The target is ribosomal protein S18-alanine N-acetyltransferase from Rhodomicrobium: MSERSDFLIGRASPEDAAAIAALHAKALPPGWPESDFAASAVEANRALLKATDRGRVCGFALFQFAADEAEVLAIAVALDAQGRGHATRLMQAAFELCRERFIACIYLEVAETNGKARGLYEKLGFRVVARRDNYYRHESSASETALVMRLDTVRSAVDPEISSP

The starting design is a helical minibinder of 79 residues: SERRREALRELLELVEEEGVDPEQVLEILRDAIGAGDMSPEEQARWAFRKVLAHNPGLPADFDRERFFDLAEIIIEESR

Backbone model:
Amino acid sequence: MSERSDFLIGRASPEDAAAIAALHAKALPPGWPESDFAASAVEANRALLKATDRGRVCGFALFQFAADEAEVLAIAVALDAQGRGHATRLMQAAFELCRERFIACIYLEVAETNGKARGLYEKLGFRVVARRDNYYRHESSASETALVMRLDTVRSAVDPEISSP
Amino acid sequence: SERRREALRELLELVEEEGVDPEQVLEILRDAIGAGDMSPEEQARWAFRKVLAHNPGLPADFDRERFFDLAEIIIEESR
Repeated sequence: MSERSDFLIGRASPEDAAAIAALHAKALPPGWPESDFAASAVEANRALLKATDRGRVCGFALFQFAADEAEVLAIAVALDAQGRGHATRLMQAAFELCRERFIACIYLEVAETNGKARGLYEKLGFRVVARRDNYYRHESSASETALVMRLDTVRSAVDPEISSP
Repeated sequence: SERRREALRELLELVEEEGVDPEQVLEILRDAIGAGDMSPEEQARWAFRKVLAHNPGLPADFDRERFFDLAEIIIEESR
């Protein structure tokens, strides 16, 4: 039996936009329009990655490049696929694309109250570098704070022997 | 200040040439100024990332360095 031959991470195309938009809306209501994902799949300053399991889209990550910086604009994993490391794998694929483009750092924003996402990002090496009070302009969220997190994309090939003795 | 007003005028002209809504940029700059833990340089770069996020078709040859310089002046003069 083939173990993981049906799980893949790769670039999304505009044809994936409906599945990604539906996934996003369920995981992070209200979600973004399908047309925004279709456009993002072909924008030169963006990369839209998908995770598929047995041909079904089960996660995505959308990020953009701005000068020597990148930003994770959205990441989600289907509710029935969460807890299996898919978000980590999507982020690691995004990090590789960033290295290929010589990106110096990656940014993201996360609600201060979202402890699960914060924990994931901290384990990936992101650090909080700022708070943005009242950033979210949702009428139902009177006091929302976003954390700005940063990961420096430094090549790490130099240090195993320094850290050894 | 006069320096801030000049920089703002120039920044809005720069983004309007590409079809970007100047009211959107003003809102983004206001939000950047409110992010107190970042340096003015970091806030200027943050502002550009948000402009690009709302305007993904901004051309690759857009003068990002001029945007950064102008936004940093506006932010520094607004603190």

The site lies mostly on the target's β-strands and the loops beside them. One stretch is acidic, with Asp68, Glu69, Glu71 and Glu109. Next to it are Gln64 and the small side chains of Ala66 and Ala67, with Asn45 and Arg46 further along. Another stretch is basic, with Arg131, Arg132 and Arg150 around Ala130. The binder meets this surface chiefly with its third helix, while its second helix and the loop that follows face the basic stretch.

All the structures and binding outcomes here come from prediction, and none has been measured. Each step makes one or two mutations in the reference, meaning the best design so far, and is compared with it.

## Step 1: L52I

With L52I, the binder is predicted to bind about as well as before. Leu52, on the third helix, rests against the target's Gln64 and Ala66, and isoleucine, equally large and nonpolar, does the same.

Elsewhere, the binder's Asp37 loses its hydrogen bond to the backbone of target Arg131, and its Arg49 loses a backbone hydrogen bond with Gln64 and a salt bridge to Glu71. These losses carry no clear net cost, which suggests those particular links are dispensable. The starting design remains the reference.

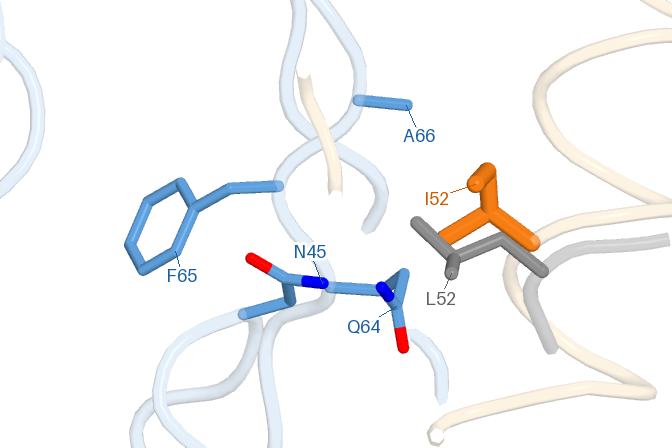
L52I near the target's Asn45, Gln64, Phe65 and Ala66, with the old side chain in gray, the new one in orange and target residues in blue. Each close-up shows one of several predicted models, with close polar atoms joined by dashes; the text follows the consensus of the predictions, so the two can differ.

## Step 2: L52F

L52F gives what is likely a poorer binder than the reference. Phenylalanine still touches the target's Gln64, but it trades the contact with Ala66 for one with Asn45. Leucine and isoleucine both cover Ala66, so a plausible reading is that this spot suits a compact aliphatic side chain better than a broad, rigid ring. Leu52 stays.

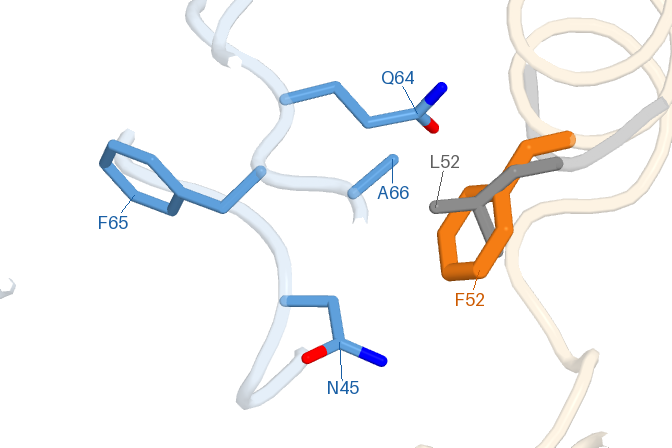
L52F with the target's Asn45, Gln64, Phe65 and Ala66.

## Step 3: R45T/A53L

The R45T/A53L variant has far weaker predicted binding than the reference, and it cannot be placed reliably on the target. Both positions are on the third helix. In the reference, the binder's Arg45 forms salt bridges with the target's Asp68 and Glu69, while Ala53 sits close enough for backbone hydrogen bonding with the target's Arg46 and Gln64.

Threonine lacks arginine's charge and reach, and leucine could crowd the close approach that alanine allows. Either might be responsible, and this step cannot separate them. Both mutations are dropped.

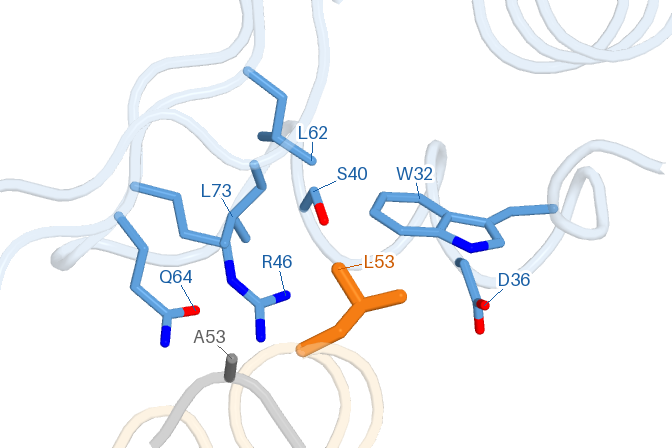
A53L among target residues including Trp32, Arg46, Leu62, Gln64 and Leu73.

## Step 4: F48R

After F48R, the binder is expected to bind much worse, and the model finds no convincing way to dock it. Phe48, on the third helix, normally lies against the target's Ala66. With Glu69 and Glu71 nearby, another positive charge might look attractive, but arginine is a poor substitute for a nonpolar ring over a methyl group. The ring may also help hold the binder's own helices together. Phe48 is retained.

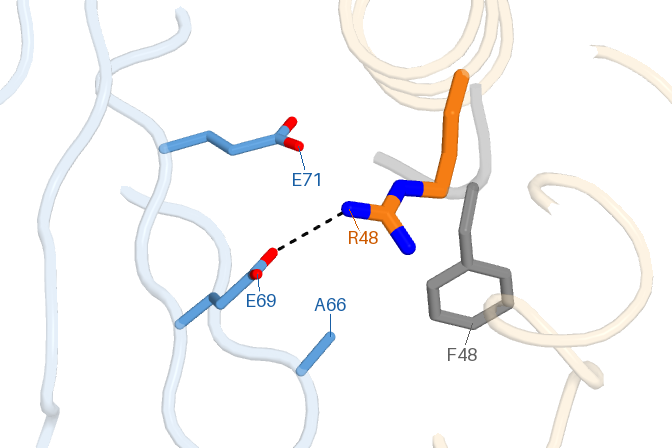
F48R beside the target's Ala66, Glu69 and Glu71.

## Step 5: D37V/R49S

D37V/R49S likely makes a far poorer binder, with no dependable bound structure. In the reference, Asp37 sits in the loop before the third helix, touching the target's Ala130 and hydrogen bonding to the backbone of Arg131. The binder's Arg49 reaches from that helix to pair with Glu69 and Glu71, lean on Tyr107 and make a backbone hydrogen bond with Gln64.

The mutations remove a negative charge facing the basic stretch and a positive charge facing the acidic one. Lost charge complementarity is a reasonable explanation, though the share of each mutation is unknown. Neither is kept.

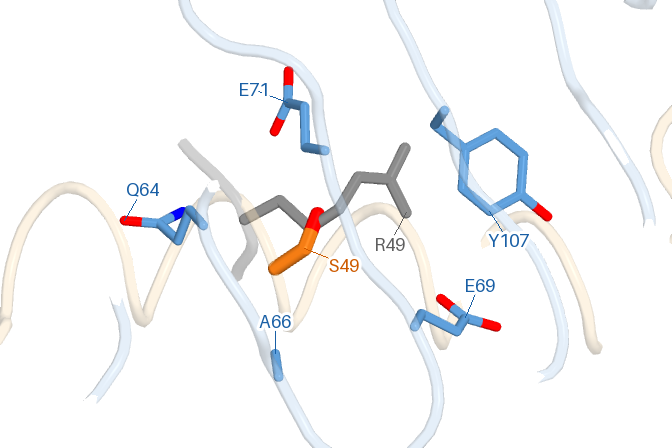
R49S with the target's Gln64, Ala66, Glu69, Glu71 and Tyr107.

## Step 6: D31W

For D31W, computed binding is on par with the reference. Asp31, on the second helix, makes a backbone hydrogen bond with the target's Arg132. Tryptophan instead spreads over Asp133, Asn134 and Tyr135. Meanwhile the binder's Gln43 picks up a hydrogen bond to Arg132, and its Pro56 slips away from the target's Glu43.

The gains and losses seem to cancel, so covering new surface does not by itself improve the prediction. The reference keeps Asp31.

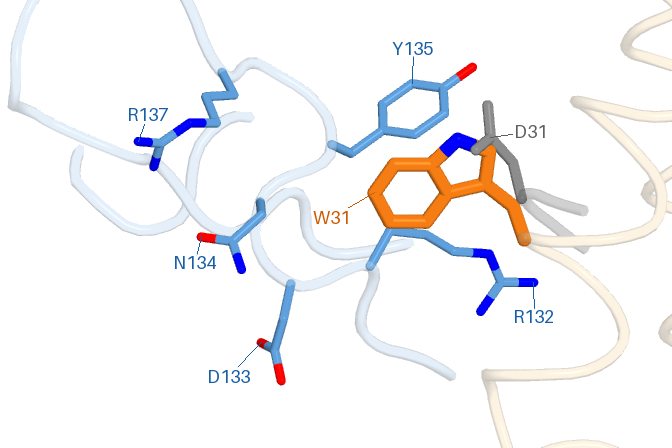
D31W alongside the target's Arg132, Asp133, Asn134, Tyr135 and Arg137.

## Step 7: D37K

With D37K, the binder ends up binding worse in the prediction. Where aspartate sits against the target's Ala130 and bonds to the Arg131 backbone, lysine only grazes Val129 and Ala130.

Step 1 lost that same hydrogen bond without a clear penalty, so the looser contact and reversed charge are likelier causes. A lysine here brings positive charge toward a region already rich in arginine. The mutation is set aside.

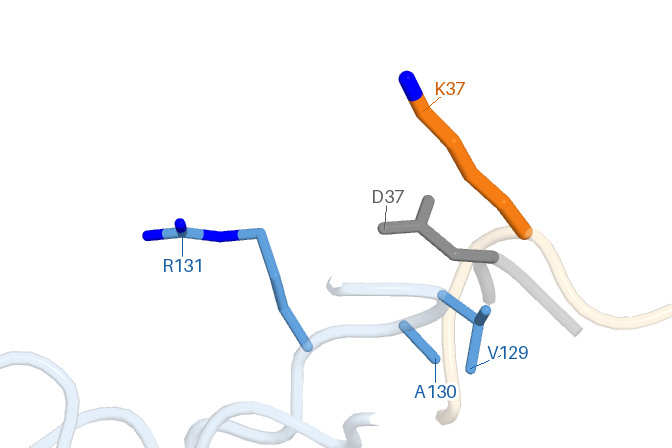
D37K next to the target's Val129, Ala130 and Arg131.

## Step 8: W46Y

W46Y yields what is likely a better binder than the reference. Trp46, on the third helix, hydrogen bonds to the target's Glu109 and lies against Arg132 and Tyr135. Tyrosine gives up Glu109 and Tyr135, but stays against Arg132 and adds a hydrogen bond to it. The binder's Asp37 again loses its bond to the Arg131 backbone.

Tyrosine offers an aromatic face and a hydroxyl that can accept a hydrogen bond, which tryptophan's ring nitrogen cannot do. That may make it the better partner for an arginine. The W46Y design becomes the reference.

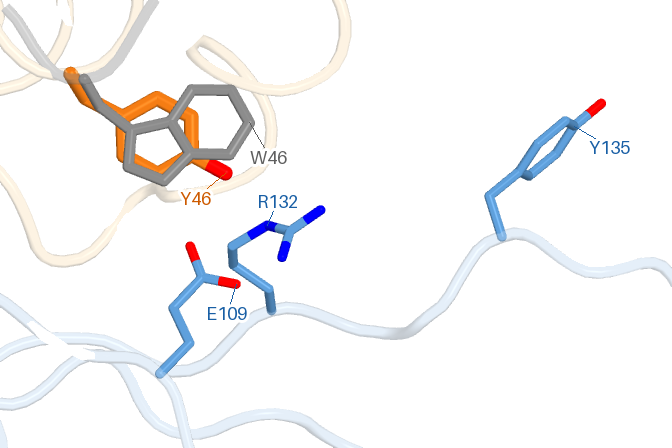
W46Y with the target's Glu109, Arg132 and Tyr135.

## Step 9: K50A

The K50A variant is predicted to bind far more weakly than the new reference, and its position on the target becomes uncertain. Lys50 extends from the third helix to form salt bridges with the target's Glu71 and Glu109. Alanine suits a helix well but can neither reach these carboxylates nor offset their charge. Since nothing else changes, the result points to Lys50 as an anchor of the interface, and it stays.

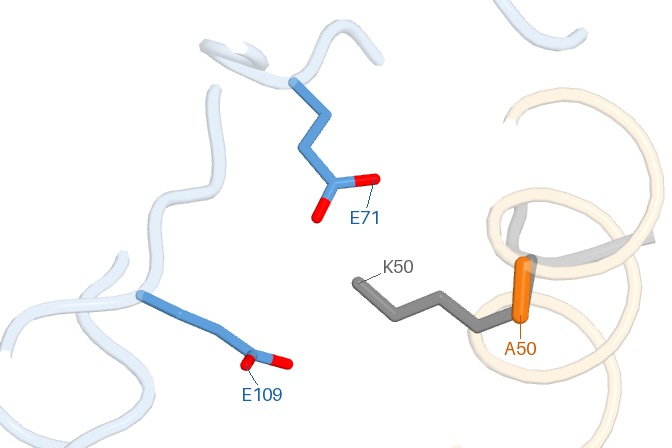
K50A facing the target's Glu71 and Glu109.

## Step 10: L52K

As for L52K, modelled binding is much worse, and no trustworthy complex emerges. In the current reference, Leu52 touches the target's Asn45, Gln64 and Ala66. None of these offers a negative charge to compensate for tucking a lysine into the interface. Together with the isoleucine and phenylalanine results, this suggests that position 52 needs a nonpolar side chain of moderate size. Leucine is kept.

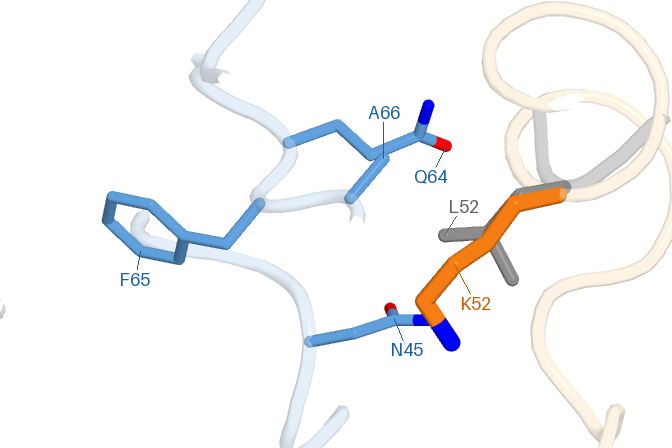
L52K laid onto the earlier design's pose, near the target's Asn45, Gln64, Phe65 and Ala66.

## Step 11: K50Y

K50Y is likely a far poorer binder than the reference, again without a reliable docked arrangement. Tyrosine is long and could donate a hydrogen bond, but it cannot reproduce lysine's salt bridges to the target's Glu71 and Glu109. A small neutral residue and a large one have now fared similarly here, so the positive charge is probably what matters. Lys50 remains.

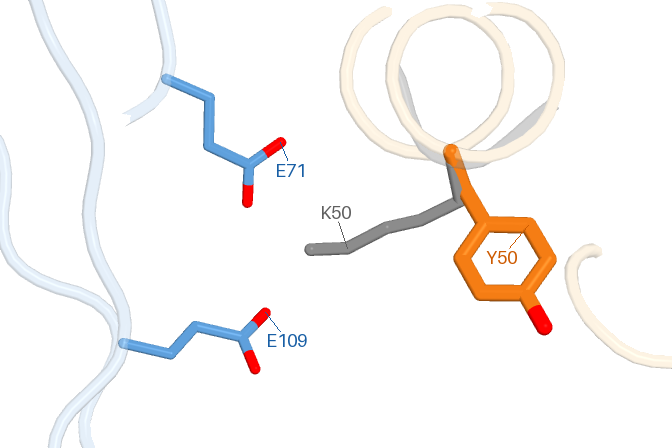
K50Y laid onto the earlier design's pose, with the target's Glu71 and Glu109.

## Step 12: A35L/D37E

For A35L/D37E, predicted binding is stronger than that of the reference. Both positions lie in the loop before the third helix. Ala35 only brushes the target's Arg131 and Arg132, whereas leucine settles against Arg132, whose long side chain offers some nonpolar surface. Glu37 keeps aspartate's contact with Ala130, along with its negative charge.

The rest of the interface adjusts. The binder's Tyr46 no longer lies against Arg132, its Arg49 gains contact with Ala66 but loses the Glu71 salt bridge, and Ala53 loses its backbone hydrogen bond with Gln64. Leucine's new contact is a tempting explanation, but neither mutation is tried alone, so the credit belongs to the pair. Both join W46Y in the new reference.

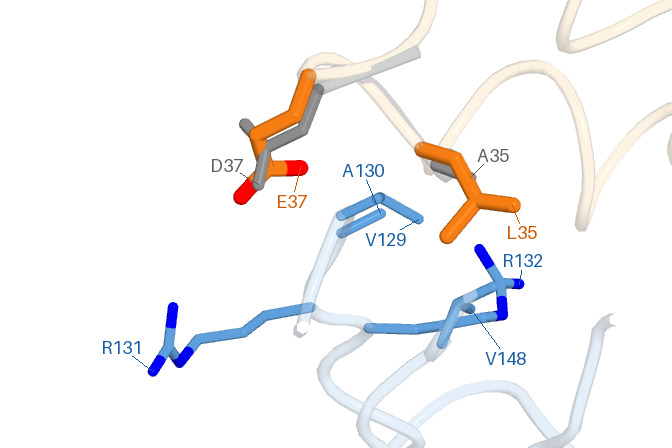
A35L/D37E with the target's Val129, Ala130, Arg131, Arg132 and Val148.

## Step 13: M38N/R49G

With M38N/R49G, the binder is expected to bind much worse, and the model cannot settle on where it sits. In the reference, the loop residue Met38 covers the target's Ala130, while Arg49 touches Ala66 and Tyr107 and pairs with Glu69.

Asparagine is shorter and more polar than methionine, and glycine removes the arginine side chain while tending to destabilize a helix. Both variants lacking Arg49 fare badly, which hints at its importance, but each carries a second mutation. The reference is unchanged.

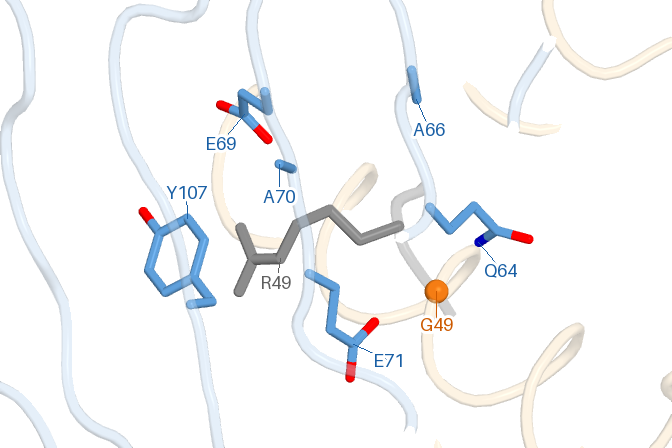
R49G near the target's Gln64, Ala66, Glu69, Glu71 and Tyr107.

## Step 14: R45W

R45W likely makes a far poorer binder than the reference. Tryptophan lies against the target's Ala67 and Glu69, but arginine's salt bridges to Asp68 and Glu69 are gone. The binder's Arg49 also leaves Ala66.

New salt bridges appear elsewhere, from the binder's Glu27 and Asp31 to target Arg137 and from Arg49 to Glu71, yet they do not make up the difference. This single mutation suggests that position 45 needs its positive charge, which also fits the threonine variant of step 3. Arg45 stays.

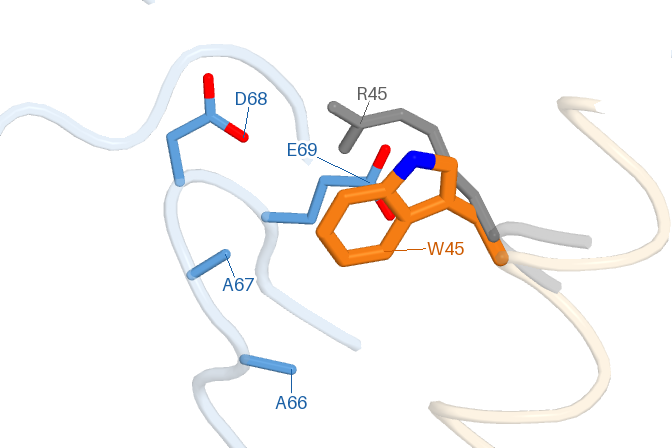
R45W beside the target's Ala66, Ala67, Asp68 and Glu69.

## Step 15: A60S

The A60S variant has computed binding on par with the reference. Ala60, in the loop after the third helix, touches the target's Asn45. With serine, that contact gives way to a hydrogen bond between the binder's backbone and that of target Ala67. The new bond does not use the serine hydroxyl, and the exchange appears roughly even. Ala60 is retained.

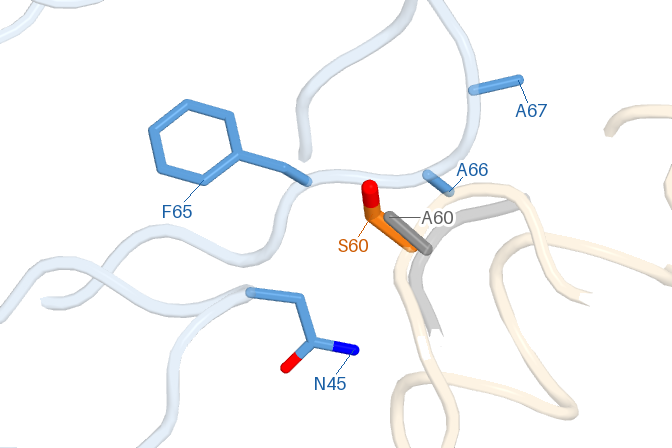
A60S with the target's Asn45, Phe65, Ala66 and Ala67.

## Step 16: G36E

With G36E, the binder ends up with better predicted binding. Neither glycine nor glutamate at this loop position makes a lasting contact with the target, so the contacts do not explain the gain. Glutamate might restrict the flexible loop or add longer-range attraction to the basic stretch, but both ideas are conjecture. The mutation is carried forward.

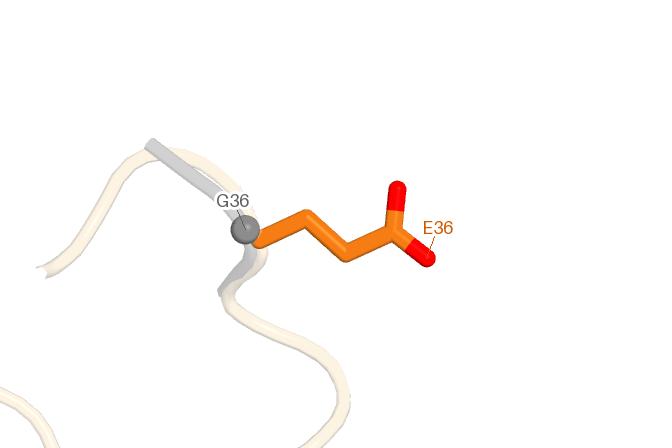
G36E, with no target residue close enough to be drawn.

## What the target wants

The best design overall combines A35L/G36E/D37E/W46Y. It is predicted to bind far better than the starting design, and its interface is modelled with confidence.

Its sequence is: SERRREALRELLELVEEEGVDPEQVLEILRDAIGLEEMSPEEQARYAFRKVLAHNPGLPADFDRERFFDLAEIIIEESR

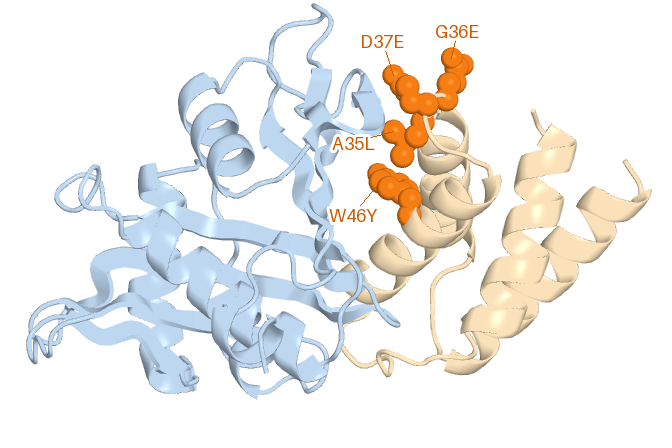
The whole final complex, with the target in pale blue, the binder in pale orange and the side chains that differ from the start as orange spheres.

The predictions favor a third helix that presents positive charge to the target's acidic stretch. The binder's Arg45 pairs with Asp68 and Glu69, and its Lys50 with Glu71 and Glu109. Arg49 also pairs with Glu69, though it is only ever replaced alongside another residue. Over the target's Ala66, the models prefer nonpolar side chains: phenylalanine at binder position 48, and leucine or isoleucine at 52. Keeping Ala53 small is prudent, but that evidence also comes from a double mutation.

Toward the basic stretch, the predictions favor Tyr46 hydrogen bonding to the target's Arg132, and an acidic loop carrying Leu35, Glu36 and Glu37. In the final model, Leu35 rests on Arg132, Glu37 and Met38 cover Ala130, and the binder's Asp31 and Glu42 form salt bridges with Arg132 and Arg150 respectively. Binder positions 31 and 60 each tolerate the substitution tried.

The changes to avoid, by these predictions, are removing the positive charge at binder position 45 or 50, introducing one at 37, 48 or 52, and placing a bulky ring at 52.